# Substitutions in a minibinder against a putative gamma-glutamylcyclotransferase

The target was a putative gamma-glutamylcyclotransferase from Reinekea blandensis.

Target sequence: MTESTMTHVFTYGTLMDAQIMADVCQARFQSTPATLSAFRRRRVVDEPYPAITPDASETVEGLLYTDVSLDALKRLDHFEGPLYDRQIVTVIDQQGQLQTAEAYVLRPENIAQLSDELWTLDWFQEQGRSLFVNEYRGFRDR

Starting minibinder: QELSEEERRRRLESYLAWAEAQIALLARHLPSFSEEAAAELAREVRADLEERFENGDSFRERSRSFSERLKEIVEENQ

Predicted structure:
């Protein structure tokens, strides 16, 4: 078998915080900035976290985590839950090269849960993170 | 609630626009992925999506086979 059991994961929301990613995966992975074309990112209604949907006119800045293990991917699937589907996407890394990765994309049937409010990493780091961390612990216990 | 034909048409158009944007991205960044190959892939995708629309597809899920095809092209050309 090849080493294809590890994959890259593109993150665009709360998992860009390395400690949150590490807490979810119970492992740390190397990351680098990357962009995802033809998707739009917006805040999920009443939540401090975002989702992405296809949109030919927009791009999303995020982090590409490399060589994410199968165990970590299973934990990410559990953490993200049924709001999202994990899909193969193509991103552009800092060297301008295309990389394939997995990303969590909002399921079309859940579009009503997506607001028109922009979500940004700056807002999250300044205001949303404390909200998320408190809810994250409660989310895991629910 | 079941999707109207109007909503299915909107989903088809959104999916197609997205797929064409992905193919264009590959053509811009993979010098060995020819314009002819990109155009052929775009025609194949359009034909597939239009056929699925005529067959009643709700486009609830994006095709994993298309995403896998894009991955193969990146791996073969980079």
């Amino acid at each position: 078998m090849t080493e294809s059991t590890m994959t890259h994961v593109f993150t665009y929301g709360t998992l860009m915080d390395a400690q949150i990613m590490a807490d979810v995966c119970q492992a740390r992975f190397q990351s680098t900035p990357a962009t995802l074309s033809a998707f739009r990112r917006r805040r999920v209604v009443d939540e401090p976290y975002p989702a992405i949907t296809p949109d030919a006119s927009e791009t999303v800045e995020g982090l590409l985590y490399t060589d994410v293990s199968l165990d970590a991917l299973k934990r990410l699937d559990h953490f993200e839950g049924p709001l999202y589907d994990r899909q193969i996407v193509t991103v552009i890394d800092q060297q301008g090269q295309l990389q394939t990765a997995e990303a969590y994309v909002l399921r079309p049937e859940n579009i009503a849960q997506l607001s028109d409010e922009l979500w940004t990493l700056d807002w999250f780091q300044e205001q949303g993170r404390s909200l998320f961390v408190n809810e994250y612990r409660g989310f895991r216990d629910r | 609630q079941e999707l109207s034909e109007e909503e299915r048409r909107r989903r088809l158009e959104s999916y197609l626009a997205w797929a064409e944007a992905q193919i264009a991205l590959l053509a811009r960044h993979l010098p060995s992925f020819s314009e002819e190959a990109a155009a052929e892939l775009a025609r194949e995708v359009r034909a597939d999506l239009e056929e699925r629309f005529e067959n009643g597809d709700s486009f609830r899920e994006r095709s994993r086979s298309f995403s896998e095809r894009l991955k193969e092209i990146v791996e073969e050309n980079q």

Every structure and every effect on binding described here was predicted by computation, and none was measured.

## Round 1: Y15→F and A27→P

Together, Y15→F and A27→P in the binder's first helix ranked far worse than the starting design, which remained the reference. Neither position held a steady contact with the target before or after. Nearby, however, binder L25 lost target I92 and L98, and binder L26 also left L98. New contacts from binder F59 to target P108 and binder R60 to target D85 came with R60 lying close to the like-charged target R107. Proline lacks the backbone NH that a helix needs, so local distortion was a plausible cause, although the pair was not separated.

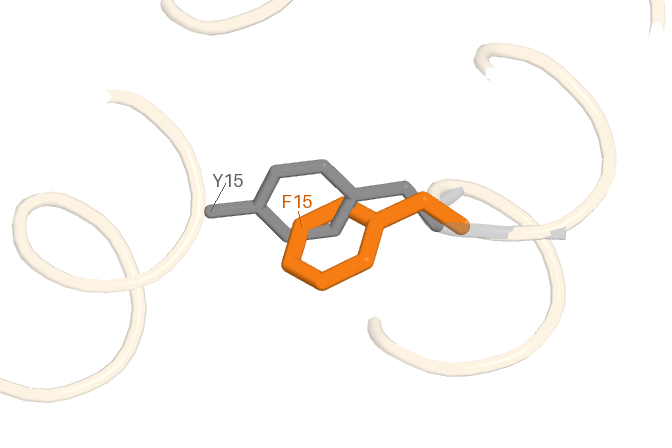
Y15→F, with no target residue near enough to draw; in the close-ups, old side chains are gray, new ones orange and target residues blue. Dashes in these pictures mark polar contacts in a single prediction; some don't hold up in repeat predictions, and the text doesn't count them.

## Round 2: A17→L

A17→L, also in the first helix, was predicted to be deleterious. The alanine had only grazed target A56, and the leucine found no lasting partner, while binder L26 slipped off target L98. The extra bulk thus added no packing, though the contacts did not show why L26 moved.

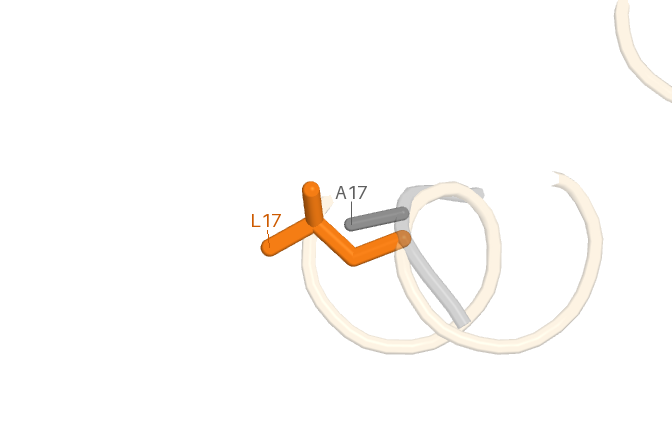
A17→L, with the old binder superimposed on the new pose and no target residue within drawing range.

## Round 3: R60→T, R64→L, S67→D and V74→A

Predicted affinity fell sharply when R60→T, R64→L, S67→D and V74→A were combined in the binder's third helix. Position 60 gave up its salt bridge to target E109, position 64 left target I88, and D67 only brushed the I88 side chain that serine had rested against. A74 reached neither target L98 nor T100, both contacts of the valine, and binder L26 again lost L98. With so much of the helix disengaged, no single substitution could be blamed.

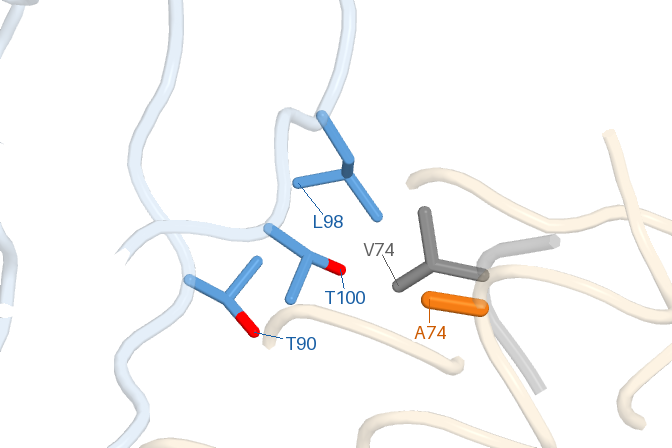
V74→A beside target T90, L98 and T100.

## Round 4: Q78→L

On its own, Q78→L at the binder's C-terminus underperformed in silico. The glutamine had hydrogen-bonded to the backbone of target L98 and packed against that residue, whereas the leucine kept neither interaction. Exposed backbone groups on a strand suit a polar partner, so the hydrogen bond may have been what held this end of the binder in place.

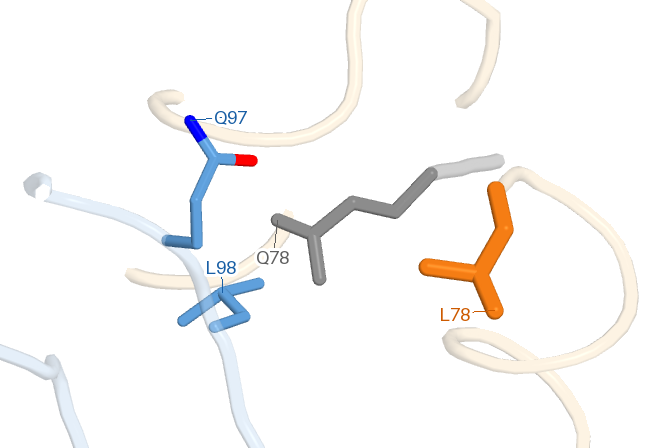
Q78→L with target Q97 and L98.

## Round 5: K71→L and Q78→R

The pairing of K71→L in the third helix with terminal Q78→R gave a large predicted loss. L71 preserved the lysine's packing against target I88 and T100, but R78 lost the backbone hydrogen bond and scarcely reached target L98. Binder L30 also left L98, and binder R60 traded target E109 for D85. New contacts from binder Q22 to target T90 and binder F59 to target P108 did not compensate. If position 78 contributed, polarity alone was not enough there, and glutamine's length and amide geometry may have mattered.

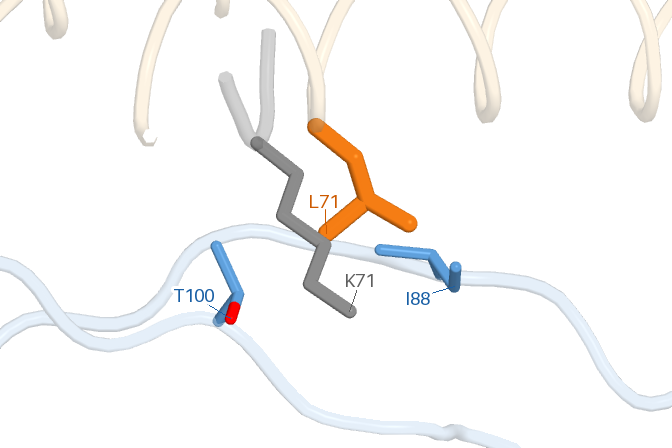
K71→L next to target I88 and T100.

## Round 6: L26→A and L30→K

With L26→A in the first helix and L30→K in the following loop, the design ranked much worse. Both leucines had leaned on target L98, and neither replacement maintained a target contact. Binder Q78 lost its hold on L98 too, although binder E75 gained a hydrogen bond to target T100. Shortening one leucine and replacing the other with a charged residue probably dismantled the nonpolar cluster around L98.

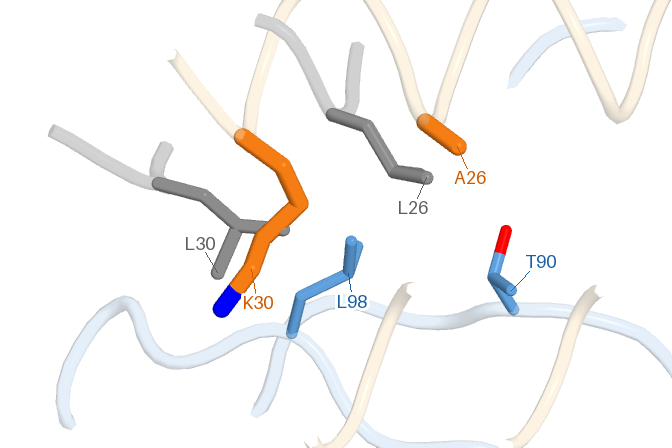
L26→A and L30→K near target T90 and L98.

## Round 7: L30→G, R62→M, E68→L and L70→A

L30→G in the loop, with R62→M, E68→L and L70→A in the third helix, was predicted to be strongly deleterious. No reliable binding pose emerged, so the new contacts could not be read. In the reference, L30 had packed against target L98 and R62 against target P54, while E68 and L70 had skimmed target I88 and T90, respectively. Trimming both leucines may have removed support from the interface or the binder's own fold.

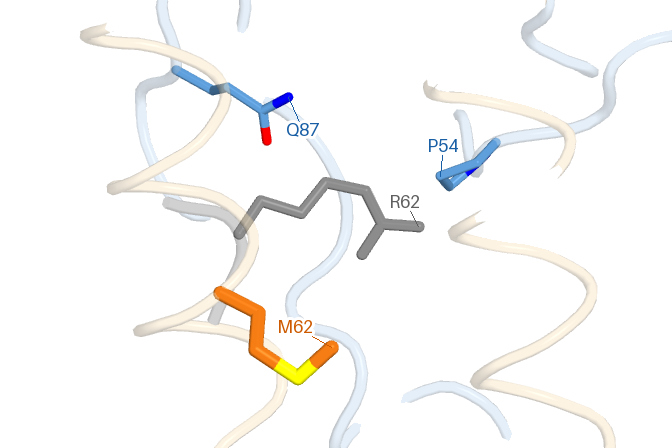
R62→M with target P54 and Q87.

## Round 8: R64→I and S67→Y

A predicted loss followed R64→I and S67→Y, which sat about a turn apart on the third helix. The tyrosine retained the serine's contact with target I88 and added packing and a hydrogen bond to target Q87. I64, however, lost the arginine's contact with I88, and binder Q78 stopped packing against target L98. Binder R60 paired with target D85 but also approached the positive target R107. The richer contacts at position 67 evidently did not outweigh the other changes.

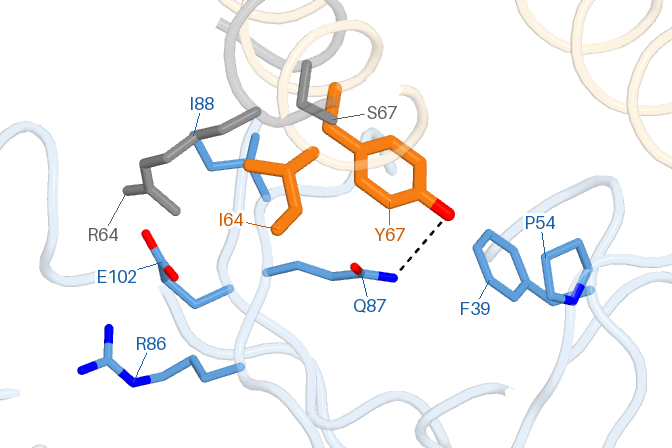
S67→Y and R64→I among target F39, P54, R86, Q87, I88 and E102.

## Round 9: K71→L and V74→A

The third-helix pair K71→L and V74→A underperformed badly in silico, leaving the starting design as the reference. The variant could not be placed on the target with confidence. K71 had spanned target I88 and T100, and V74 had spanned target L98 and T100. Since L71 had kept its contacts in round 5 and A74 had lost its own in round 3, the shortened valine was a reasonable suspect, but neither substitution was tested alone.

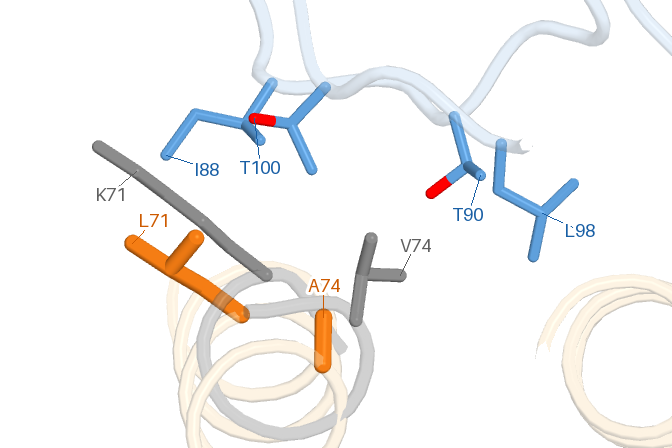
V74→A and K71→L, with the variant superimposed on the earlier design's pose, beside target I88, T90, L98 and T100.

## Round 10: R62→W

The single substitution R62→W in the third helix ranked better, and the variant became the reference. The arginine had packed against target P54, yet the tryptophan had no steady target partner, so direct contacts did not explain the result. An indirect effect on how the binder's helices packed was possible.

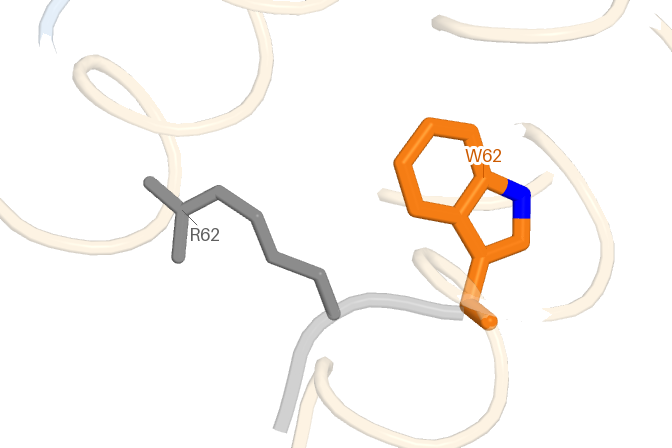
R62→W, with the old binder superimposed on the new pose and no target residue close enough to appear.

## Round 11: V74→I

Predicted affinity dropped steeply with V74→I, made on the W62 reference, and the valine stayed. Isoleucine still met target L98 but lost target T100, and binder K71 came away from target I88. Binder Q78 picked up target Q97. Such a response to one added methylene suggested a tight fit, in which a larger side chain nudged the end of the third helix out of position.

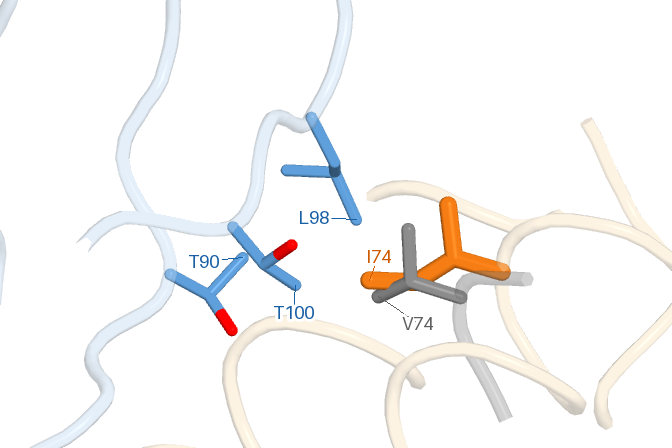
V74→I against target T90, L98 and T100.

## Round 12: S14→Q, Y15→F, R60→H and S63→Q

Combining S14→Q and Y15→F in the first helix with R60→H and S63→Q in the third gave a predicted gain, and all four were carried forward. Positions 14 and 15 made no steady target contact in either design. In the W62 reference, R60 had formed salt bridges with target D85 and E109, but close to the positive target R107. The shorter, largely neutral histidine avoided that proximity, hydrogen-bonded to D85 and kept the packing against target P108.

Q63 reached target Q87 with a hydrogen bond where serine had lacked a partner, and binder R64 gained one to the backbone of target R86. Less repulsion and better polar pairing could both have helped, though neither was isolated. The presence of F15 here also pointed toward the proline as the likelier problem in round 1.

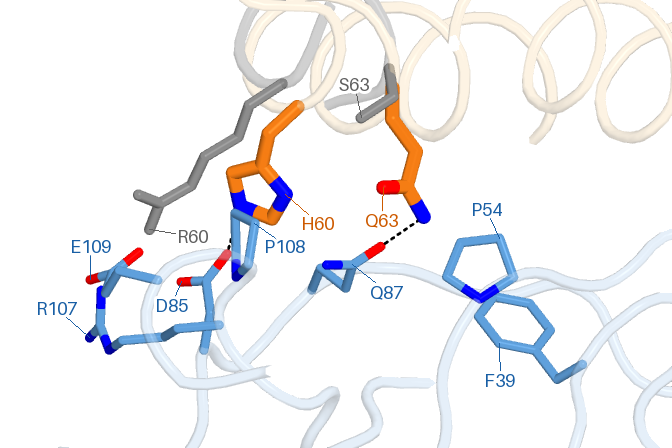
R60→H and S63→Q amid target F39, P54, D85, Q87, R107, P108 and E109.

## Round 13: L26→Y, L30→F, Q63→L and L70→E

The set L26→Y, L30→F, Q63→L and L70→E ranked far below the new reference and yielded no trustworthy pose. Aromatic rings had replaced the helix and loop leucines that contacted target L98. In the third helix, L63 could not reproduce the side-chain hydrogen bond to target Q87, and E70 put a charge where leucine had lightly touched target T90. Crowding, lost polar pairing or a disturbed fold could each have contributed.

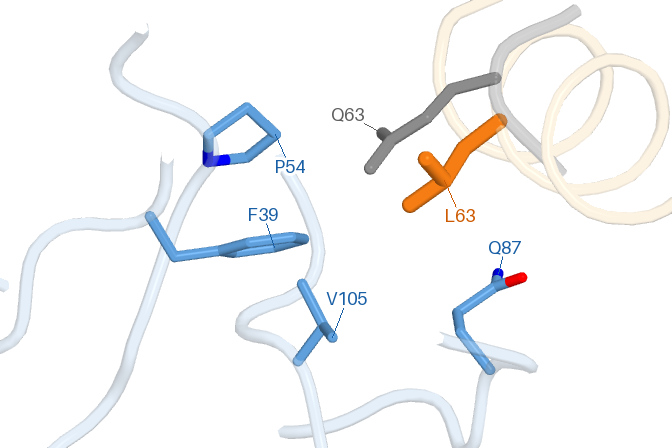
Q63→L with target F39, P54, Q87 and V105.

## Round 14: E2→P, R64→L, S67→G and K71→E

E2→P near the N-terminus, joined by R64→L, S67→G and K71→E in the third helix, produced a large predicted loss. Position 2 stayed clear of the target. L64 surrendered the salt bridge to target D85 and the hydrogen bond to the R86 backbone. G67 lost a faint contact with target Q87, and E71 kept target I88 but not T100.

Binder R11 and Q22 gained hydrogen bonds to the target, but binder W18 lost its bond to target A38, binder L25 left target S37, and binder L30 left target L98. Glycine might also have loosened the helix, but the individual effects were unresolved.

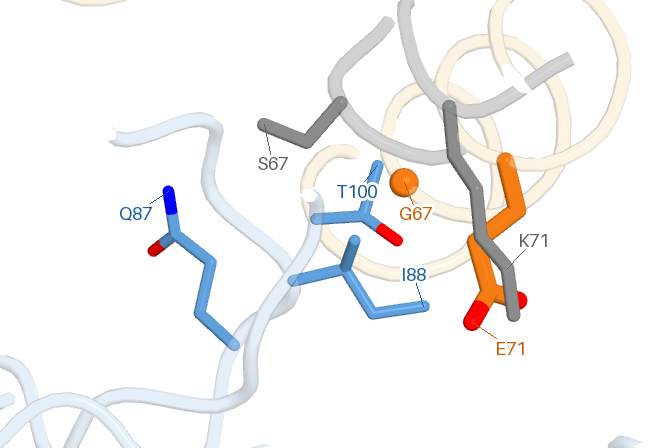
K71→E and S67→G beside target Q87, I88 and T100.

## Round 15: W18→S and R64→L

With W18→S in the first helix and R64→L in the third, predicted affinity rose, and this variant took over as the reference. Serine preserved the tryptophan's hydrogen bond to the backbone of target A38 and its contact with target P54, while exchanging packing on A38 for target D55. L64 merely packed against target D85, without the arginine's salt bridge or its bond to the R86 backbone.

Binder F15 now lay against target P54 and P108, and binder R11 against target I111. Removing the bulky indole may have let this part of the helix settle closer, at the price of contacts from binder Q22 and L25 to target S37 and from binder E68 to target I88. L64 had also appeared in the poorly ranked variants of rounds 3 and 14, so its own contribution remained uncertain.

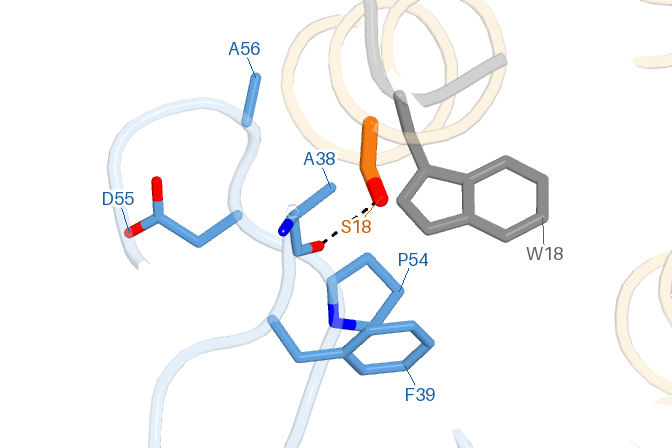
W18→S among target A38, F39, P54, D55 and A56.

## Round 16: F33→L and S67→E

F33→L in a binder loop and S67→E in the third helix were predicted to be highly deleterious together, and neither was kept. The binder adopted a different pose. Position 33 had no steady target contact either way, and E67 retained target I88 but lost the serine's packing against target Q87. A longer, charged side chain may have fitted poorly there, or the loss of the phenylalanine may have altered the binder's internal packing.

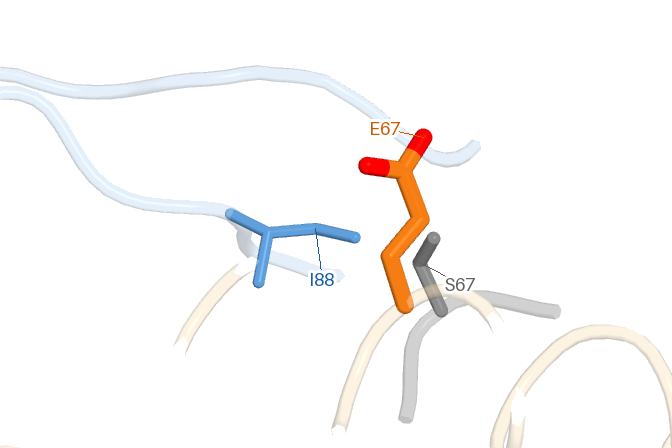
S67→E beside target I88, with the old binder superimposed on the new pose.

## The resulting design

The best design came from round 15 and carried S14→Q, Y15→F, W18→S, R60→H, R62→W, S63→Q and R64→L. It ranked far better than the start, and its interface was predicted with confidence.

Final minibinder: QELSEEERRRRLEQFLASAEAQIALLARHLPSFSEEAAAELAREVRADLEERFENGDSFHEWQLSFSERLKEIVEENQ

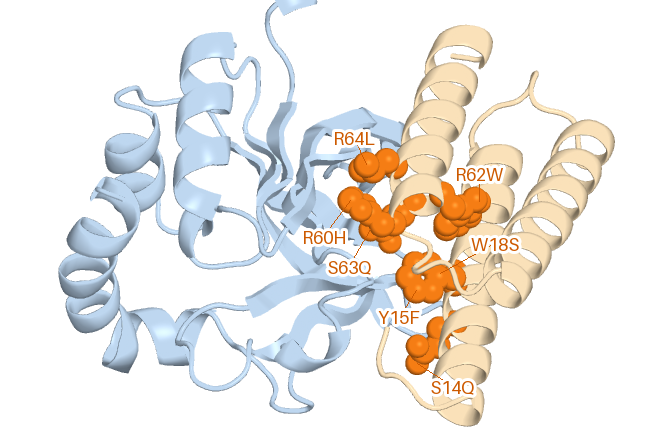
The whole final complex, with the target pale blue, the binder pale orange and side chains that differ from the start shown as orange spheres.

## What this target wants from a binder

Along the target strands bearing I88, T90, I92, L98 and T100, the predictions favored closely fitted side chains. Binder L26 covered T90, H29 covered I92 and L98, and L30 also met L98. Binder K71 lay against I88, V74 against T100, and Q78 hydrogen-bonded to the L98 backbone. The clearest preferences, from single substitutions, were valine over isoleucine at 74 and glutamine over leucine at 78.

Around target D85, Q87 and P108, they favored hydrogen bonding with little charge, supplied by binder H60 and Q63, alongside a small S67 and a tolerated L64. Near target A38, P54 and I111, the preferred arrangement had a small polar S18, an aromatic F15 across P54 and P108, and R11 against I111, with binder Q22 on target F39. These preferences rested on combined substitutions, whereas W62 was favored on its own despite having no steady target contact when introduced.

The predictions argued against added bulk at binder position 17 and either enlarging or trimming V74. They also disfavored combinations that replaced L26, L30, S67 or K71, or put proline into the first helix, although the evidence against trimming V74 and against each of these came only from variants with several changes.